Scientist: Arginine stands out at this site, recurring across one face of the target, a winged helix-turn-helix transcriptional regulator from Actinomycetes.

The target sequence is: MDEIAGAVADPVRRDILESLRDRPMPVGEICALFPISRPAVSRHLRVLRDSGLVTAEVVGRQRIYTLDPEALTPLMTWLAGLATPVTWEAHLDALETEVHRTRRERRGDPTTREATA

The starting minibinder, 65 residues long, is: MSKETKEKLRAAIALILYDAVDEAYFDYVRNGGKDGDPEAVAAFNNASDASYDIAEDIVEEIDRQ

Here is the predicted structure of the unmutated complex.
Amino acid sequence: MDEIAGAVADPVRRDILESLRDRPMPVGEICALFPISRPAVSRHLRVLRDSGLVTAEVVGRQRIYTLDPEALTPLMTWLAGLATPVTWEAHLDALETEVHRTRRERRGDPTTREATA
Amino acid sequence: MSKETKEKLRAAIALILYDAVDEAYFDYVRNGGKDGDPEAVAAFNNASDASYDIAEDIVEEIDRQ
Repeated sequence: MDEIAGAVADPVRRDILESLRDRPMPVGEICALFPISRPAVSRHLRVLRDSGLVTAEVVGRQRIYTLDPEALTPLMTWLAGLATPVTWEAHLDALETEVHRTRRERRGDPTTREATA
Repeated sequence: MSKETKEKLRAAIALILYDAVDEAYFDYVRNGGKDGDPEAVAAFNNASDASYDIAEDIVEEIDRQ
């Protein structure tokens, strides 16, 4: 997760990820999109691969990079947790309160006992 | 070795070599080398381009043993 967050923090790496969303690409094609050196692109791709956001496959003489969007799931889940402060305990407490309020509003039926023999 | 096994091993070795080339270039820059230096970039490009052929040579040597 720390690696994923760091990987998306760089604008060049975000542009690479957006390009790979359209289709898998060989490394040479990725390099042609940016005005930086091949070593600089290669290092960005290594950071993305080490984070799990992209995979690399050698097909013949080509290095093909593919986006794995499911790799974002831990970050998205963590962010959703930060943005949603309500817990299961809070949900259960709210339900219990509603049940108790409903019982009081019905004026709680008196306890009826049948005489036992 | 089967053709499928040789292809898998070649791909794995090639990726290791690409990573080693990248780290060597980063170490060069980290130790005071000029990032973007034309000779260093050319060396990076040549080593990176050779990684597949080197991986192929390694796999073929292993297969001969």

How do they fit together?

Colleague: The binder's two helices set acidic side chains against target arginines, and hydrophobic ones against the target's helical P39 and strand residue V58. Every structure and outcome here is computed rather than measured, with binding judged by how a model scores the interface. Each mutant is compared with the incumbent, the best design so far.

Scientist: What happens with F26→L and D49→A? Binder F26, on helix 1, rests against target R43, and D49, on helix 2, forms a salt bridge with target R38.

Colleague: Computed binding goes down. Leucine still reaches R43, but alanine has no lasting contact, while binder D35 gains a hydrogen bond to target S37. Losing the ring or the charge could be responsible; paired swaps can't tell us which.

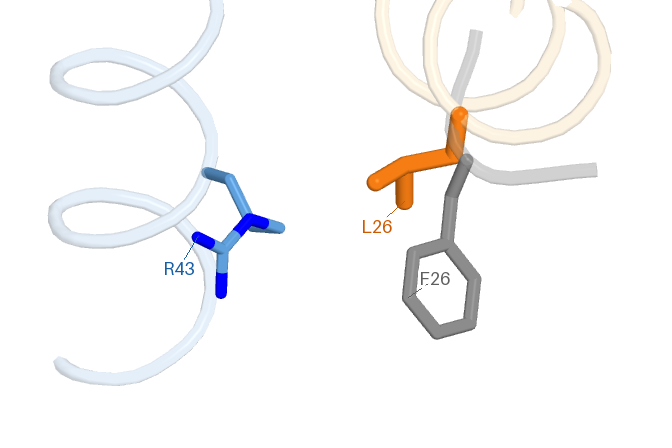
F26→L beside target R43, with the old side chain gray, the new one orange and target residues blue. Dashes in these pictures mark polar contacts in a single prediction; some don't hold up in repeat predictions, and the text doesn't count them.

Scientist: And A11→W with D53→Y? The alanine touches target V58, and the aspartate pairs with target R61.

Colleague: Predicted affinity decreases sharply, and the model finds no reliable binding arrangement. Tryptophan may crowd the strand, and tyrosine gives up a charge suited to arginine.

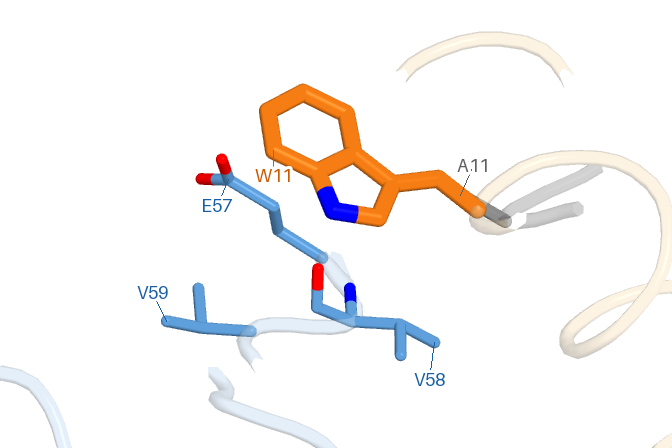
A11→W near target E57, V58 and V59.

Scientist: What about Y25→I, where the ring lies on target P39, plus D49→Q at the bridge to R38?

Colleague: The modelled interaction gets much weaker, leaving the binder's placement uncertain. Aromatic rings stack well on proline and glutamine lacks aspartate's charge, so either swap might hurt.

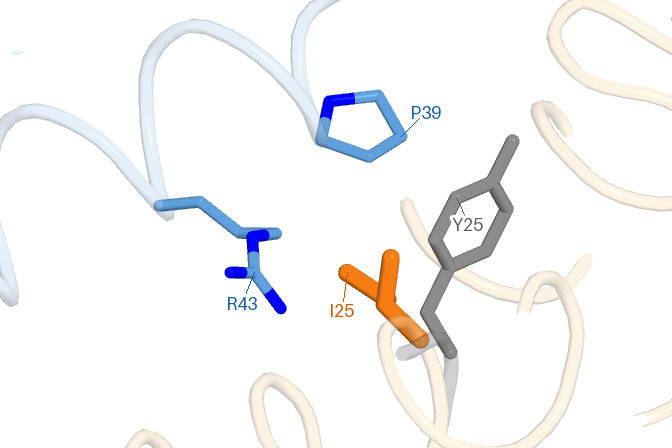
Y25→I, laid onto the earlier design's pose, with target P39 and R43.

Scientist: Suppose F26→E comes with V41→M, changing the side chains against target R43 and P39, respectively.

Colleague: That mutant is inferior by the score. Both contacts persist, and binder D22 gains a salt bridge to target R63. E26 lies against R43 without forming one, so it may be a poor trade for the ring.

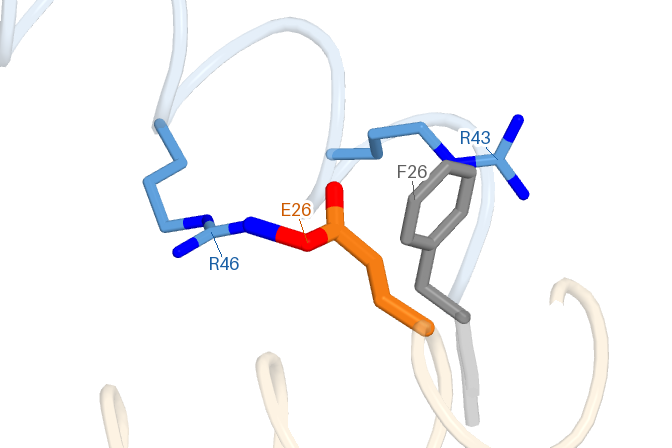
F26→E with target R43 and R46.

Scientist: How do A14→K and Y18→R fare? On helix 1, A14 grazes target V58 and Y18 leans on target R63.

Colleague: Computed binding drops steeply, so the starting design remains the incumbent. There is no trustworthy structure to inspect, but the target's arginines plausibly repel the added positive charges.

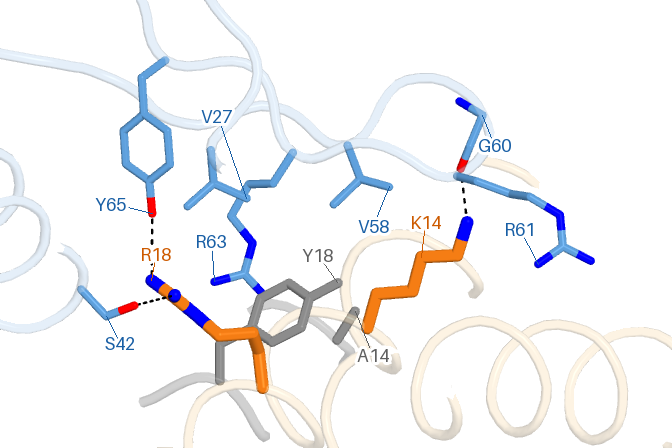
Y18→R and A14→K among target residues including V58, R61 and R63.

Scientist: Take E23→Q and V29→E. Binder E23 has a salt bridge to target R46, while V29 has no regular partner.

Colleague: Predicted affinity increases, and both swaps carry forward. Q23 holds R46 through a hydrogen bond, and E29 forms a salt bridge with target R43. Binder D19 and D22 also pair with target R63, and Y18 bonds to the backbone of target R61. Putting an idle position to work probably helps, though neither swap is isolated.

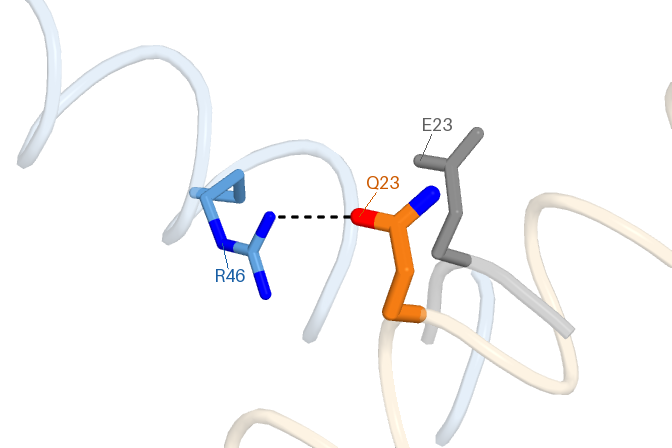
E23→Q beside target R46.

Scientist: What follows from E29→W, at that R43 bridge, and Y52→T? The helix 2 tyrosine covers target V58, G60 and R61.

Colleague: The result is far inferior to the incumbent by the score. W29 finds no stable contact, T52 reaches only R61, and binder Y18 and F26 lose contacts too. Tryptophan cannot supply the charge, and threonine seems too short to span the patch.

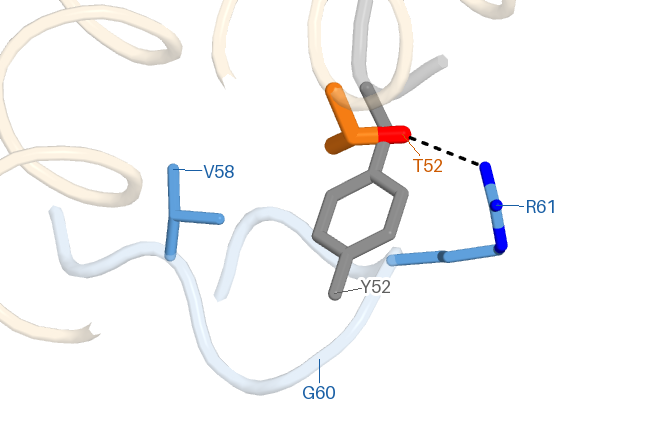
Y52→T with target V58, G60 and R61.

Scientist: And Q23→H with E29→I, replacing the partners of target R46 and R43?

Colleague: The modelled interaction gets weaker. Neither replacement engages the target consistently, and the bridge from binder D19 to R63 is among the other losses. These arginines appear to prefer side-chain oxygens at those positions.

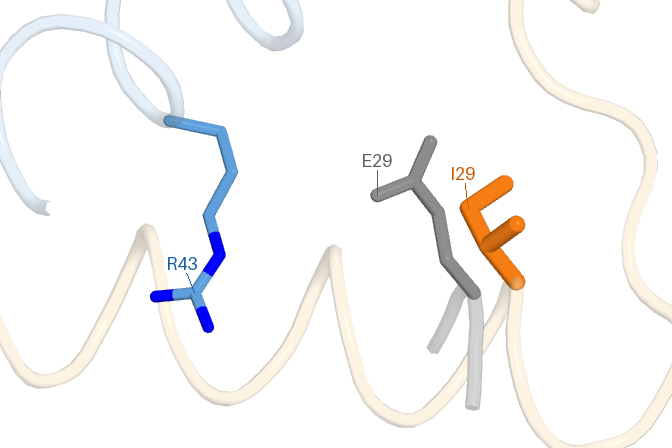
E29→I beside target R43.

Scientist: Consider L15→Q and D22→E. The leucine sits against target V58 and R63, and the aspartate pairs with R63.

Colleague: Computed binding goes up, making this the incumbent. Q15 hydrogen-bonds to the backbone of target A56 and V58, while E22 keeps the bridge and reaches target S42. Other contacts shift, with binder R10 bonding to the backbone of target G60 and Y18 losing its bond to R61. An amide may suit the strand's exposed backbone, and the longer acid may contribute too.

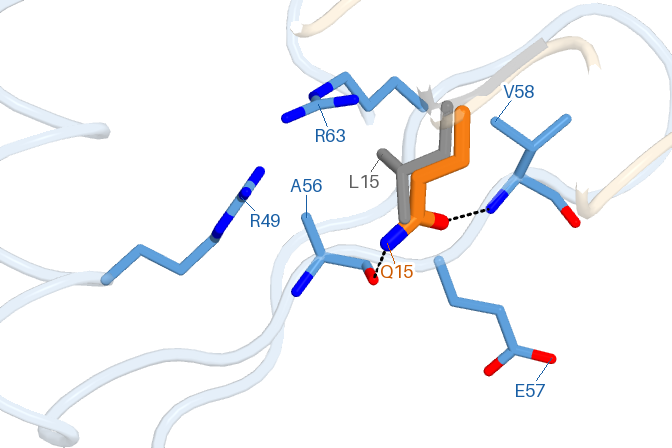
L15→Q near target R49, A56, V58 and R63.

Scientist: What of D19→E and F26→M? D19 bridges target R49 and R63, and F26 now touches target S42, R43 and R46.

Colleague: There is a large decrease in predicted affinity. E19 retains only R63, M26 only R46, and Q15 loses its backbone bonds, despite new hydrogen bonds elsewhere. Acid length may matter at 19, and methionine probably covers less than a flat ring.

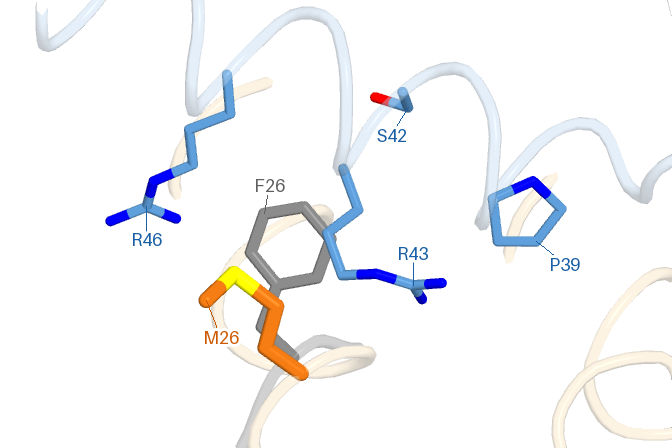
F26→M with target P39, S42, R43 and R46.

Scientist: How about D19→V, at those same bridges, with F44→L? That helix 2 ring rests on target R38 and P39.

Colleague: Computed binding falls a long way, and the binder has no dependable placement. Valine cannot form salt bridges, and leucine may fit the arginine and proline less well than a ring.

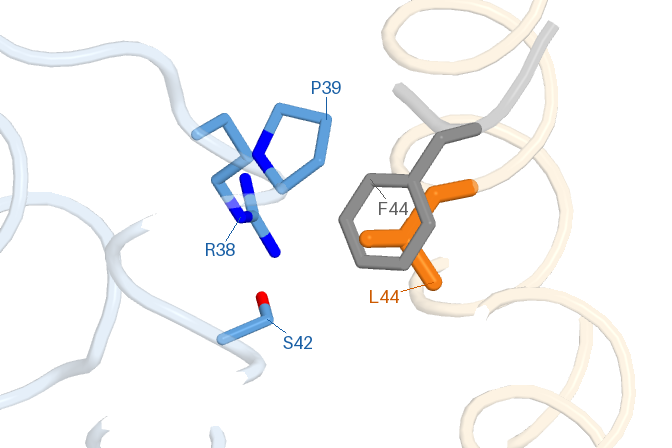
F44→L near target R38, P39 and S42.

Scientist: What if F44→W, at that patch, accompanies Y52→K? Y52 now touches target V58, R61 and Q62 and bonds to R63's backbone.

Colleague: By the score, it's greatly inferior, and no convincing complex emerges. Tryptophan could be too bulky, while lysine would put positive charge near R61.

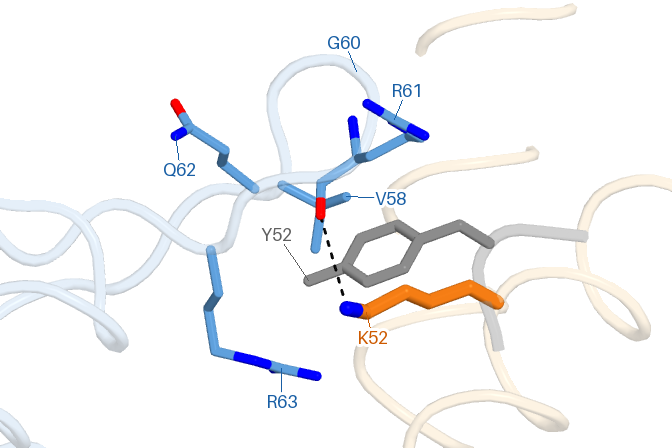
Y52→K with target V58, G60, R61, Q62 and R63.

Scientist: And E7→F with D35→L? E7 just brushes target G60, and D35, in the binder's loop, has no persistent contact.

Colleague: The modelled interaction weakens greatly. F7 settles on G60, L35 skims target S37, P39 and R43, and binder E22 leaves S42. These contacts don't explain so large a loss.

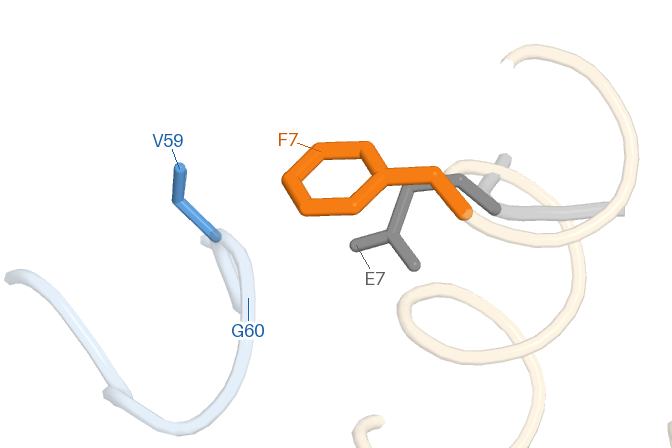
E7→F beside target V59 and G60.

Scientist: What do Q23→E and F44→H do, given Q23's hydrogen bond to target R46 and F44's seat on R38 and P39?

Colleague: Predicted affinity decreases substantially. E23 restores the salt bridge and histidine keeps the ring's neighbours, but binder R10 and Q15 lose their bonds to the target backbone. The more polar ring may seat the binder differently, though E23 could share the blame.

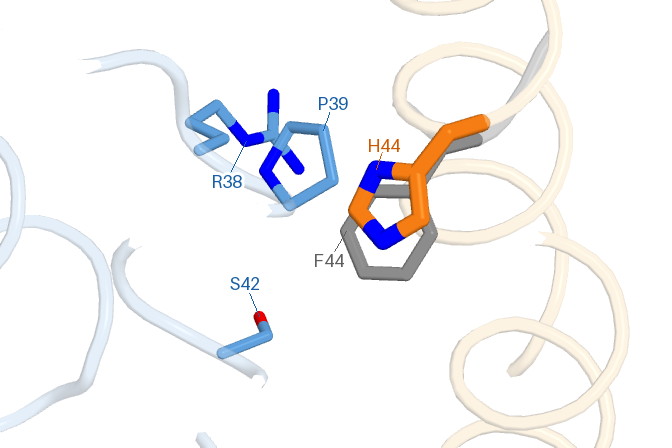
F44→H with target R38, P39 and S42.

Scientist: At those same contacts, what about Q23→K and F44→L?

Colleague: Computed binding goes far down, without a credible bound structure. Lysine would probably repel R46. Leucine at 44 again accompanies a large loss, but never on its own.

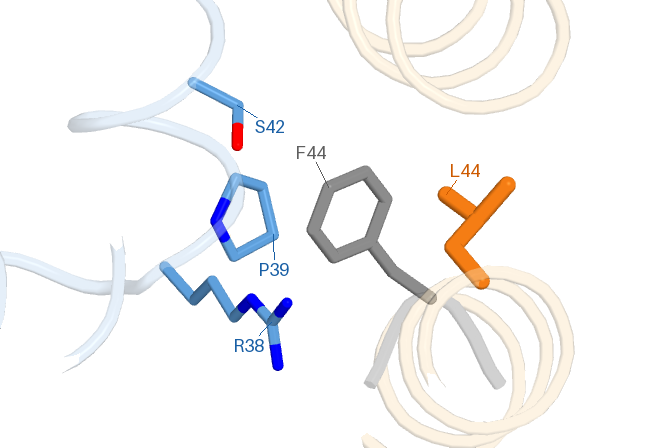
F44→L beside target R38, P39 and S42.

Scientist: How does Y18→L with D49→E compare? The tyrosine lies against target R63, and the aspartate pairs with target R38.

Colleague: The modelled interaction gets stronger, and both swaps are kept. L18 still contacts R63, while E49 switches to target R61, making a salt bridge and a backbone hydrogen bond. Binder Q15 trades its bond to V58 for one to R63, and D35 bonds to target S37. Glutamate's reach may allow the switch, and a ring seems unnecessary at 18.

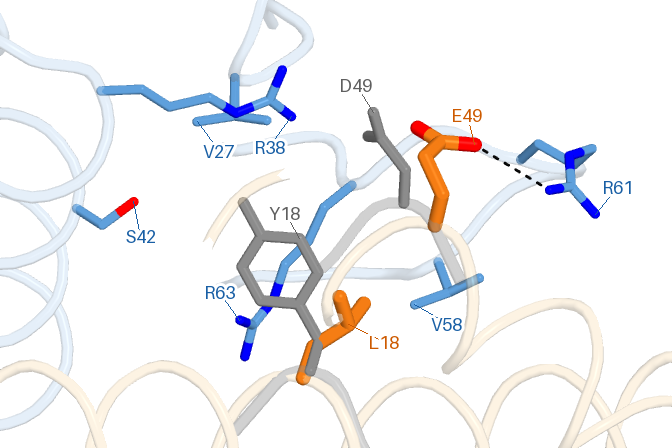
Y18→L and D49→E among target residues including R38, R61 and R63.

Scientist: Which design is best overall?

Colleague: That one, with predicted binding far above the start. It carries L15→Q, Y18→L, D22→E, E23→Q, V29→E and D49→E.

Its sequence is: MSKETKEKLRAAIAQILLDAVEQAYFDYERNGGKDGDPEAVAAFNNASEASYDIAEDIVEEIDRQ

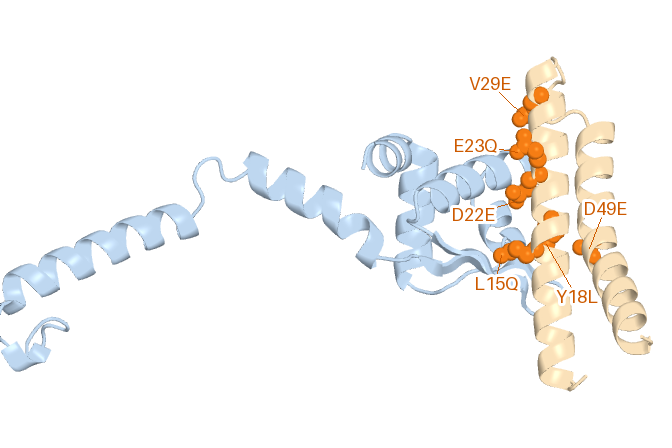
The whole final complex, with the target pale blue, the binder pale orange and side chains that differ from the start as orange spheres.

Scientist: So what does this target want from a binder?

Colleague: The predictions favor acids placed to meet its arginines: binder D19 for R49 and R63, E22 for R63, E29 for R43, and E49 and D53 for R61. They also favor amides, with Q15 at the target's strand and Q23 at R46. Binder rings Y25, F26 and F44 cover the target helix from R38 to R46, while Y52 covers V58 and the neighbouring loop. Alanines at 11 and 14 and leucine at 18 supply compact nonpolar contacts.

Since the swaps come in pairs, these preferences are inferences. They argue against adding positive charge near the arginines, removing the charge at 19, 29, 49 or 53, putting bulk at 11, or replacing those rings. Even a longer acid needs checking by position: it accompanies predicted gains at 22 and 49, but a large loss at 19.